# Substitutions in a helical minibinder against a putative exported protein from Yersinia

The target was a putative exported protein from Yersinia, of which the sequence used may represent a single domain. The binding site lay across a face of β-strands, bordered by a loop and by an arginine from a nearby helix.

Target sequence: MAQPYAQEITRAQSLNLQKVGTVSAQVFGSPMDIEAEIKRRANASGAPYYLIIMMSDSVYPGIWYANALLYK

Starting binder, 89 residues: SLILKILMIAAAIQFAKAAAKYAKLKNKKLYKIAKKYDKLFKKYLKKVEKTKDKKEQKRIYDEFQEENDKMWDEFYDAVEEAEAEAANQ

In silico complex, binder last:
Amino acid sequence: MAQPYAQEITRAQSLNLQKVGTVSAQVFGSPMDIEAEIKRRANASGAPYYLIIMMSDSVYPGIWYANALLYK
Amino acid sequence: SLILKILMIAAAIQFAKAAAKYAKLKNKKLYKIAKKYDKLFKKYLKKVEKTKDKKEQKRIYDEFQEENDKMWDEFYDAVEEAEAEAANQ
Repeated sequence: MAQPYAQEITRAQSLNLQKVGTVSAQVFGSPMDIEAEIKRRANASGAPYYLIIMMSDSVYPGIWYANALLYK
Repeated sequence: SLILKILMIAAAIQFAKAAAKYAKLKNKKLYKIAKKYDKLFKKYLKKVEKTKDKKEQKRIYDEFQEENDKMWDEFYDAVEEAEAEAANQ
């Protein structure tokens, strides 16, 4: 049963799941702000699971960027 | 809107860094994806710059974000293929 709220998983957990897409995000703020935005975008996609594979502010301090893979 | 443009530019730089990381593979498909992304970025940057209506700017940014996700998905798939090809040589 698909959950109404996407759950963050580990890479180990992803090995038994099917990749169904990718989401990205960039926001001003903190690491918590980018994590929240990735979760929001994963929820909007309808995927039950996501794995964050990149999270950084190295290009513009104060702007956080992340990519996540989506799984079911 | 300056804020949305900065976020779009940050996204584009992140994509360019990823493309540069895999440039050593000299893979034609990865190169084509990077060129496609550059066109996408320039298209959406122009769209945002041409309107002062905040609701329209946000709509354009959200559309860019959807396309950005598709480009990353295509890119990561192509990286897997390119790495598999390189490992077999």

All structures and effects described here came from computation, not experiment. Each variant was made from, and compared with, the working design, meaning the best design up to that point.

## Serine in place of Asp69

Asp69, in the binder's third helix, lay against target Val23, hydrogen-bonded to the backbone and side chain of target Ser24, and formed a salt bridge with target Arg41. With serine here, predicted binding suffered, and the substitution was dropped.

Ser69 kept the valine contact and the backbone hydrogen bond but lost the other interactions. Elsewhere, binder Trp72 gained contact with target Ser24, while binder Leu7, Lys17 and Gln65 each lost an interaction. A short, neutral side chain probably could not replace a carboxylate that linked the target's strand and helix.

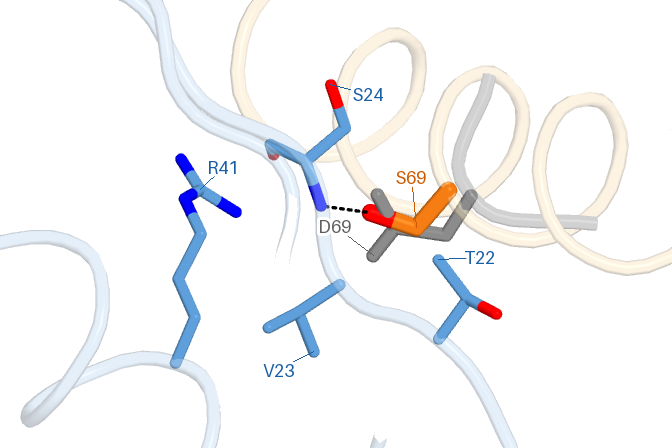
Serine (orange) in place of binder Asp69 (gray), with target Thr22, Val23, Ser24 and Arg41 (blue). Dashes in these pictures mark polar contacts in a single prediction; the text counts only contacts that most of the models share.

## Tryptophan in place of Ile3

Ile3, near the start of the binder's first helix, rested against target Phe28. Following substitution with tryptophan, modelled binding was essentially unaltered, and isoleucine stayed.

Trp3 met the same phenylalanine, and binder Gln14 gained contact with target Val59. The larger ring found no new partner, which may explain why it offered no advantage.

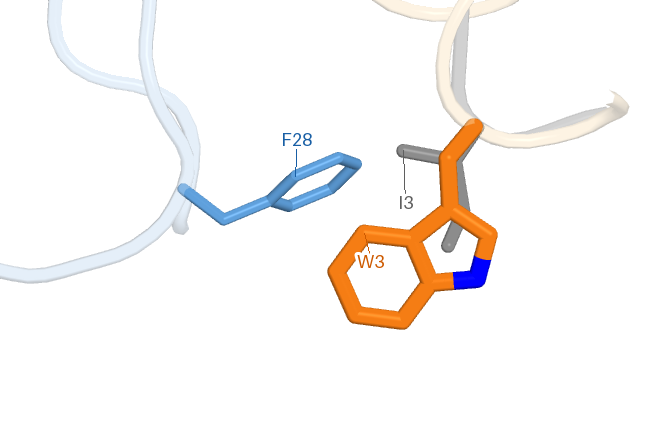
Tryptophan in place of binder Ile3, with target Phe28.

## Threonine in place of Trp72

Trp72, in the binder's third helix, lay over target Asn67. Swapped into the working design, threonine severely impaired predicted binding and was not kept.

The variant could not be placed on the target with confidence. A small, β-branched residue probably could not cover the strand surface as the broad indole had, and threonine is also less suited to a helix.

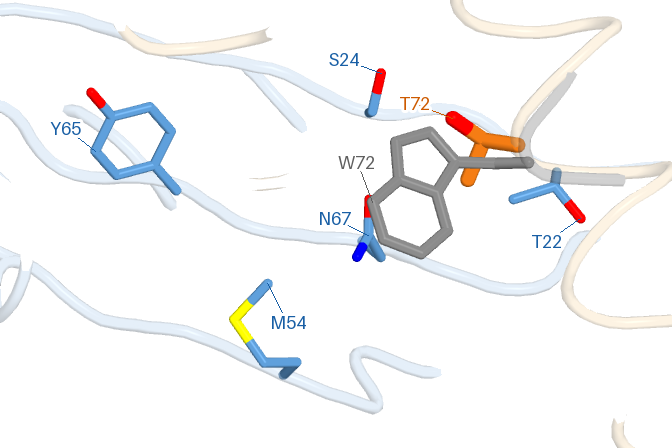
Threonine in place of binder Trp72, with target Thr22, Ser24, Met54, Tyr65 and Asn67.

## Methionine in place of Gln14

Gln14, in the binder's first helix, contacted target Tyr65. The binder with methionine here was predicted to be comparable to the working design, which remained unchanged.

Met14 kept that contact and also reached target Met54 and Val59. The wider hydrophobic contact brought no evident benefit.

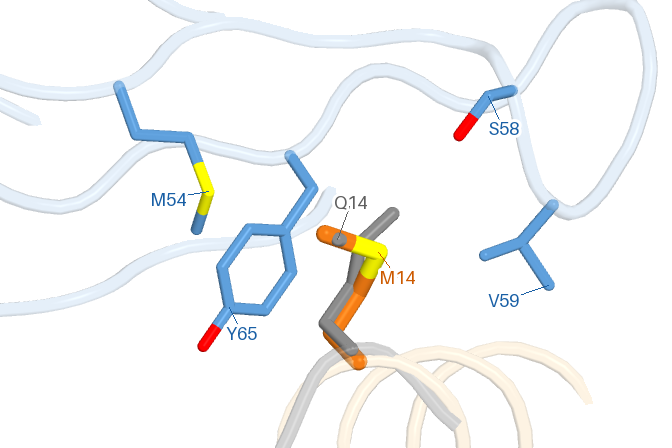
Methionine in place of binder Gln14, with target Met54, Ser58, Val59 and Tyr65.

## Glutamate in place of Asn68

Asn68, in the binder's third helix, hydrogen-bonded to target Ser24. Carrying glutamate instead, the binder formed a weaker predicted interaction than the working design, so asparagine was retained.

Glu68 still bonded to the same serine, so the contacts did not explain the decline. Its extra length or its charge may have fitted poorly among the polar groups gathered there.

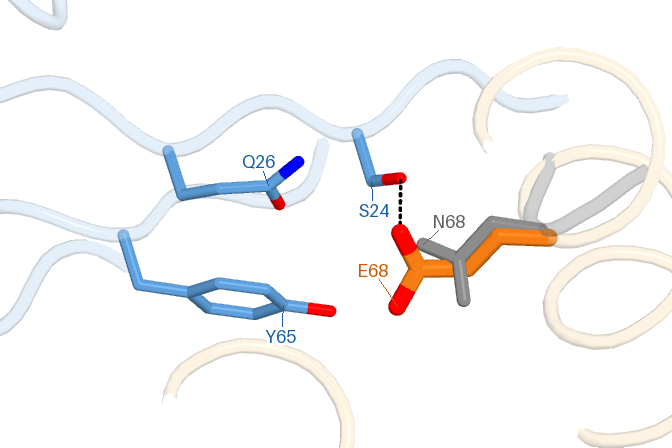
Glutamate in place of binder Asn68, with target Ser24, Gln26 and Tyr65.

## Aspartate in place of Tyr76

Tyr76, in the binder's third helix, sat against target Thr22, Ile53, Asn67 and Leu69 and hydrogen-bonded to that asparagine. The aspartate variant was predicted to lose a great deal of affinity and was discarded.

No reliable model of the complex emerged. Tyrosine suited this mixed patch, offering a ring for nonpolar surface and a hydroxyl for hydrogen bonding. Aspartate would remove that cover and bring a charge close to hydrophobic side chains, a likely cause of the loss.

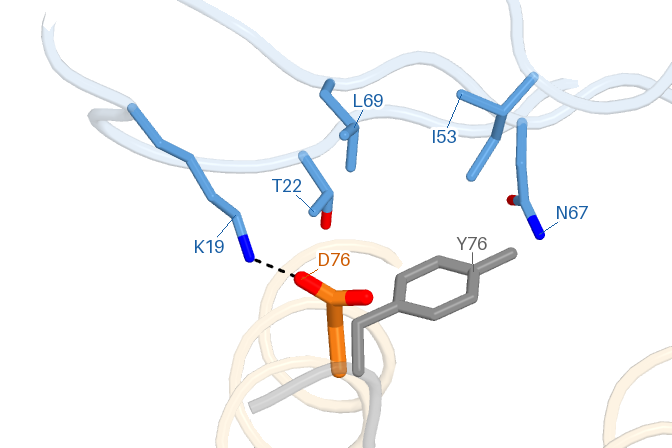
Aspartate in place of binder Tyr76, with target Lys19, Thr22, Ile53, Asn67 and Leu69.

## Leucine in place of Glu66 and proline in place of Asp77

In the binder's third helix, Glu66 only grazed target Arg41, while Asp77 formed a salt bridge with target Lys19. With leucine and proline at these respective positions, computed binding suffered, and neither was kept.

Leu66 remained marginal, and Pro77 had no consistent partner. Binder Asp73 also lost its salt bridge to target Lys19, and binder Gln65 a hydrogen bond to target Ser24, although binder Trp72 gained contact with target Thr22. Lost charge pairing and distortion of the helix by proline were plausible causes, but neither substitution was tested alone.

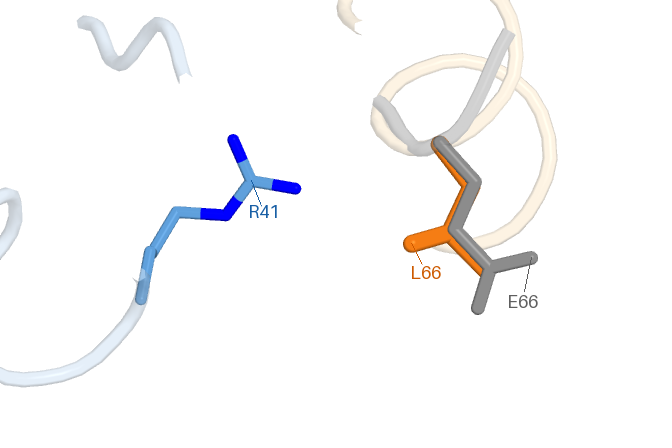
Leucine in place of binder Glu66, with target Arg41.

## Isoleucine in place of Leu7 and asparagine in place of Asp69

Leu7, in the binder's first helix, nestled against target Gln26, Val27, Phe28 and Ile63, while binder Asp69 engaged target Val23, Ser24 and Arg41. Following their replacement by isoleucine and asparagine, predicted binding was greatly reduced, and the pair was rejected.

The bound arrangement was uncertain. Asparagine removed the charge that had paired with the arginine, and isoleucine's branching may have disturbed the fit of the first helix. Their contributions could not be separated.

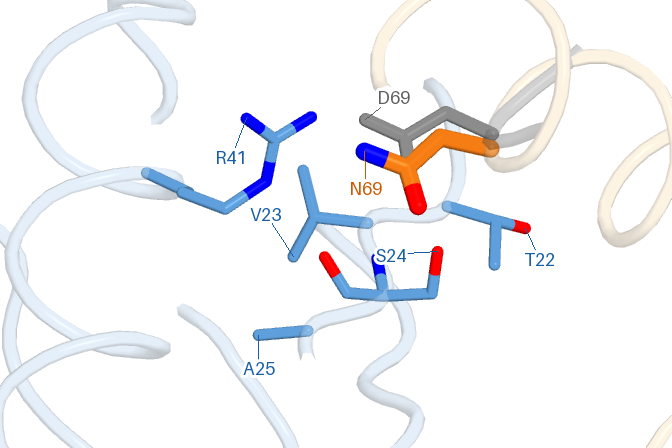
Asparagine in place of binder Asp69, with the variant laid onto the earlier design's pose beside target Thr22, Val23, Ser24, Ala25 and Arg41.

## Alanine in place of Asp69

Binder Asp69, the polar partner of target Ser24 and Arg41, was next shortened to alanine. Introduced into the working design, this substitution sharply impaired modelled binding and was set aside.

No dependable placement on the target was found. Alanine's side chain can form neither a salt bridge nor a hydrogen bond, whereas serine had kept the bond to the target backbone and cost less. The comparison suggested that both charge and hydrogen bonding mattered here.

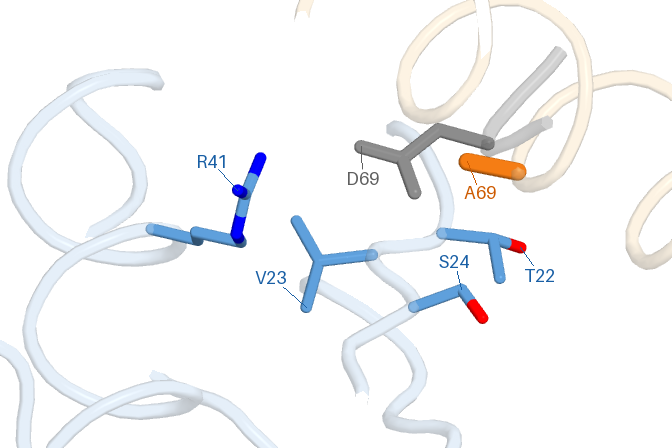
Alanine in place of binder Asp69, with target Thr22, Val23, Ser24 and Arg41.

## Asparagine in place of Ile13 and threonine in place of Trp72

Ile13, in the binder's first helix, leaned on target Val59 and Tyr60, and binder Trp72 covered target Asn67. The binder with asparagine and threonine at these positions was a far weaker predicted hit than the working design and was not pursued.

Its contacts could not be assigned with confidence. Thr72 alone had already produced a large loss, so any further cost of making position 13 polar remained unknown.

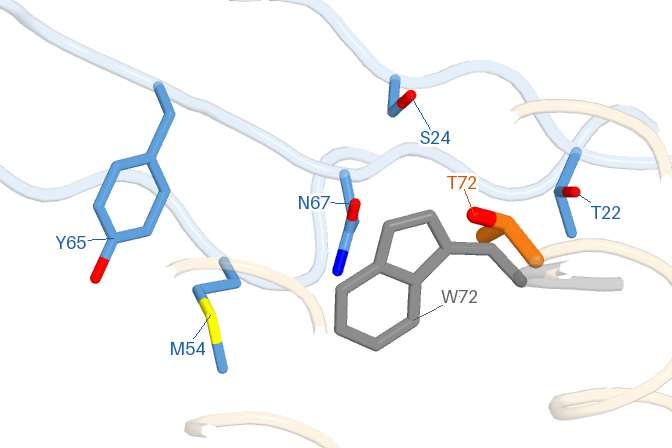
Threonine in place of binder Trp72, with target Thr22, Ser24, Met54, Tyr65 and Asn67.

## Alanine in place of Gln14

Binder Gln14, which touched target Tyr65, was replaced by alanine. Carrying this substitution, the binder formed a stronger predicted interaction with the target and became the working design.

Ala14 still touched the tyrosine, and binder Trp72 gained contact with target Met54. Alanine favors helices and spares the cost of confining a long, flexible side chain. Since methionine had brought no gain, small size seemed a likelier explanation than hydrophobicity.

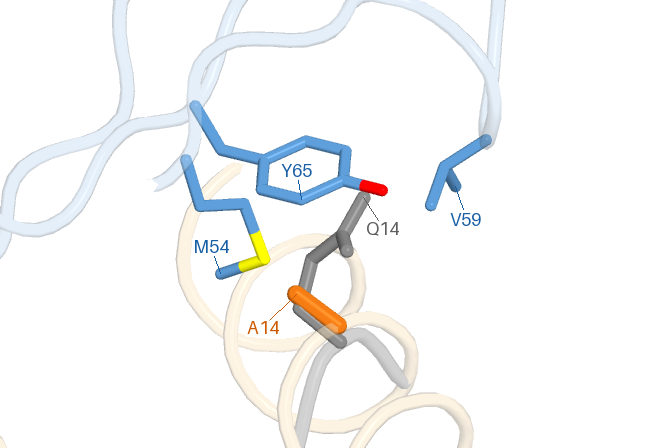
Alanine in place of binder Gln14, with target Met54, Val59 and Tyr65.

## Methionine in place of Ala14 and histidine in place of Tyr61

Binder Ala14 contacted target Tyr65, and Tyr61, in the binder's third helix, hydrogen-bonded to target Gln26. The variant with methionine and histidine at these positions was computed to lose substantial affinity and was discarded.

Met14 again reached target Met54, Val59 and Tyr65, and binder Ala10 gained contact with target Tyr60, but the shorter His61 scarcely reached the glutamine. Methionine probably gave up the advantage of alanine, and the missing hydrogen bond may have added to the loss, although His61 was never tested alone.

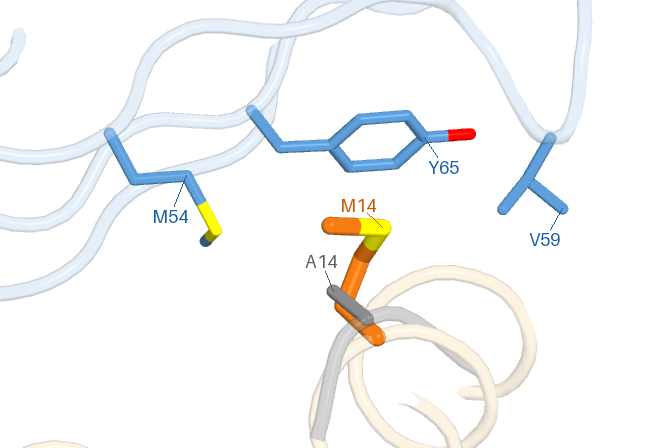
Methionine in place of binder Ala14, with target Met54, Val59 and Tyr65.

## Proline in place of Leu7

Binder Leu7 lay against target Gln26, Val27, Phe28 and Ile63. With proline in its place, predicted binding suffered, and leucine was retained.

Pro7 touched only target Phe28. Binder Ile3 lost contact with that ring, and binder Gln65 lost its hydrogen bond to target Gln26. Proline has less reach and lacks the backbone amide hydrogen used in a helix, so it probably both reduced packing and distorted this end of the binder.

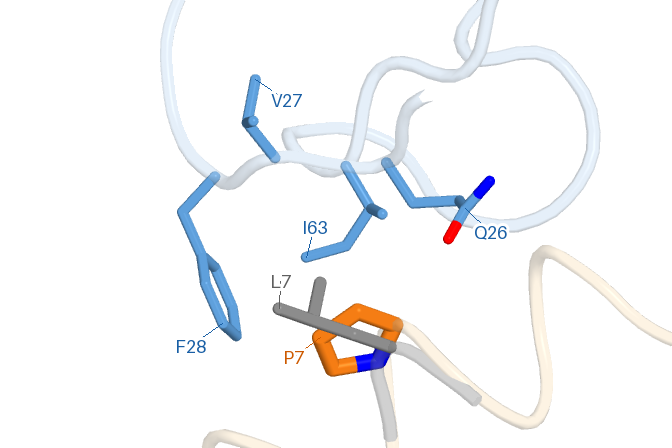
Proline in place of binder Leu7, with target Gln26, Val27, Phe28 and Ile63.

## Leucine in place of Met8 and valine in place of Lys26

Neither Met8, in the binder's first helix, nor Lys26, in a binder loop, made consistent contact with the target. Following their replacement by leucine and valine, modelled binding was enhanced, and both joined Ala14 in the working design.

The new residues made no consistent contact either, so the interface did not explain the gain. An effect on the binder's own fold was possible, but neither substitution could be credited individually.

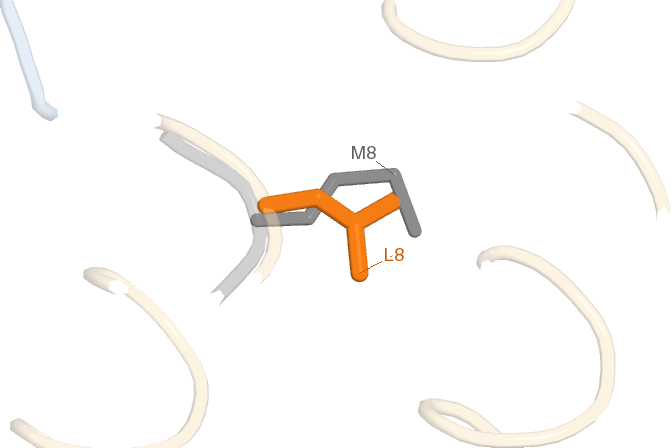
Leucine in place of binder Met8, with no target residue close enough to be drawn.

## Isoleucine in place of Phe15

Phe15, in the binder's first helix, had no regular partner on the target. Swapped into the working design, isoleucine greatly impaired predicted binding and was rejected.

The complex could no longer be modelled with confidence, an outcome that direct contacts did not explain. The aromatic ring may have supported the arrangement of the binder's helices in a way that a smaller, β-branched side chain could not.

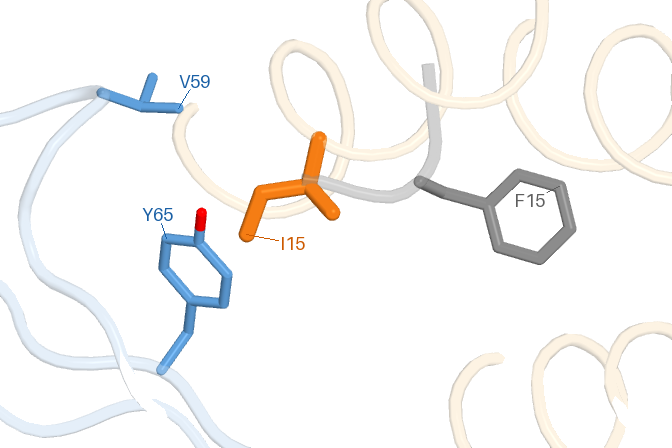
Isoleucine in place of binder Phe15, with target Val59 and Tyr65.

## Proline in place of Ala10 and aspartate in place of Tyr76

Ala10, in the binder's first helix, lightly brushed target Ile63, while binder Tyr76 covered target Thr22, Ile53, Asn67 and Leu69. The binder with proline and aspartate at these positions was predicted to be a much weaker hit, and the working design stood.

No trustworthy bound arrangement was obtained. Asp76 alone had been very damaging in the starting design and could account for the result. Proline within the helix may have compounded it.

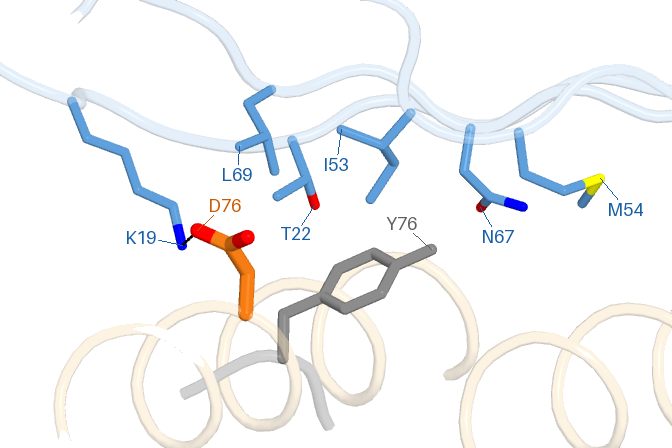
Aspartate in place of binder Tyr76, with target Lys19, Thr22, Ile53, Met54, Asn67 and Leu69.

## Glutamine in place of Asn68

Binder Asn68, hydrogen-bonded to target Ser24, was lengthened to glutamine. Carrying this substitution, the binder formed a far weaker computed interaction than the working design, and asparagine stayed.

Gln68 bonded to both Ser24 and Gln26 of the target, so the contacts gave no reason for the loss. Glutamine and glutamate are each one methylene longer than asparagine and both fared worse, pointing to length more than charge as the likely problem.

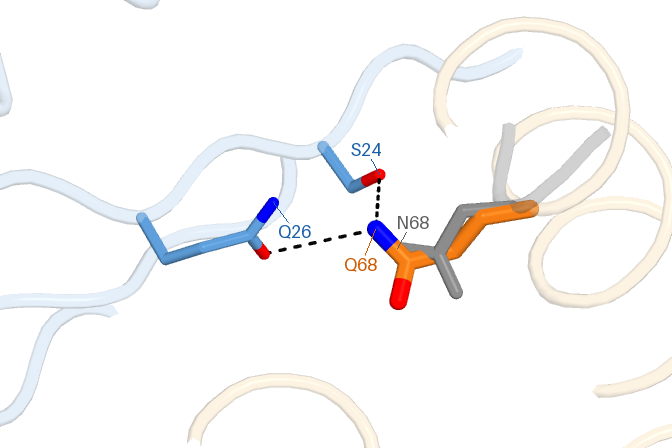
Glutamine in place of binder Asn68, with target Ser24 and Gln26.

## Aspartate in place of Glu66

Binder Glu66 made only glancing contact with target Arg41. The aspartate variant was predicted to keep roughly the affinity of the working design and was not adopted.

Asp66 formed a salt bridge with the arginine. Because binder Asp69 already paired with that residue, another acidic partner may have had little to add.

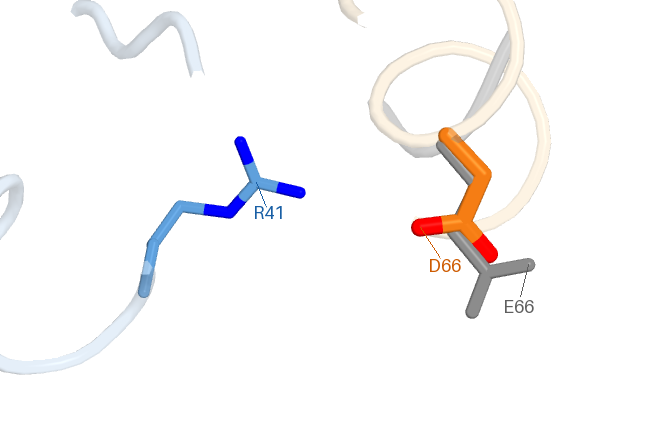
Aspartate in place of binder Glu66, with target Arg41.

## Glutamate in place of Asp38

Asp38, in the binder's second helix, had no sustained contact with the target. With glutamate here, predicted binding improved, and the substitution was kept.

Glu38 also stayed off the interface, and binder Leu7 lost contact with target Ile63, so the contacts did not account for the gain. Glutamate carries the same charge but favors helices more than aspartate, and may have steadied the fold.

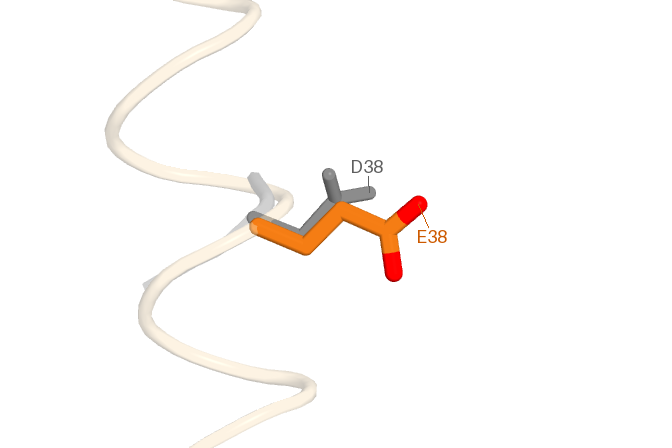
Glutamate in place of binder Asp38, with no target residue close enough to be drawn.

## The final design and the target's preferences

The best design overall carried leucine in place of Met8, alanine in place of Gln14, valine in place of Lys26 and glutamate in place of Asp38. Its predicted binding was far better than that of the starting design, and its interface was modelled with confidence.

Final binder: SLILKILLIAAAIAFAKAAAKYAKLVNKKLYKIAKKYEKLFKKYLKKVEKTKDKKEQKRIYDEFQEENDKMWDEFYDAVEEAEAEAANQ

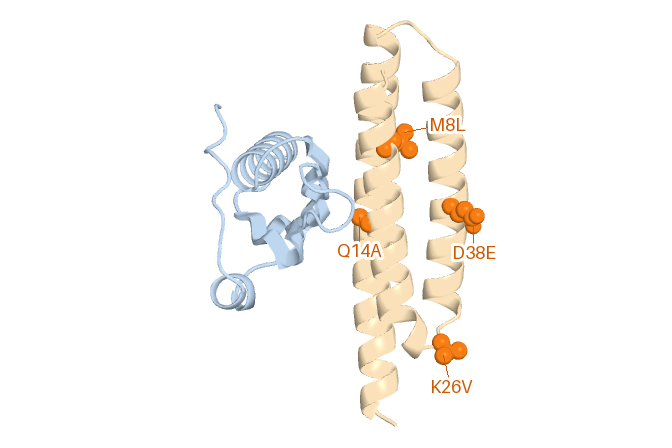
The final complex, with the target in pale blue, the binder in pale orange and the side chains that differ from the start as orange spheres.

The predictions favored a binder whose third helix lay along the target's strands with two large aromatic residues and a well-placed carboxylate. Binder Trp72 covered target Met54 and Asn67, binder Tyr76 covered the patch around target Ile53 and Leu69, and binder Asp69 linked target Ser24 and Arg41. Beside them, the short amide of binder Asn68 was preferred to longer side chains. Binder Tyr61 and Gln65 supplied further hydrogen bonds, and binder Asp73 and Asp77 paired with target Lys19, although none of these four was varied alone.

On the binder's first helix, the predictions favored leucine at position 7, against the target strand from Gln26 to Phe28, and a small alanine at position 14, against target Tyr65. Away from the interface, they favored retaining binder Phe15 and adding Glu38 and the pairing of Leu8 with Val26.

Extra bulk at binder position 3, wider contact at position 14 and a salt bridge from aspartate at position 66 brought no predicted gain. The predictions argued against replacing the aromatic anchors with small polar residues, neutralizing Asp69, lengthening Asn68, or introducing proline into the helices that faced the target.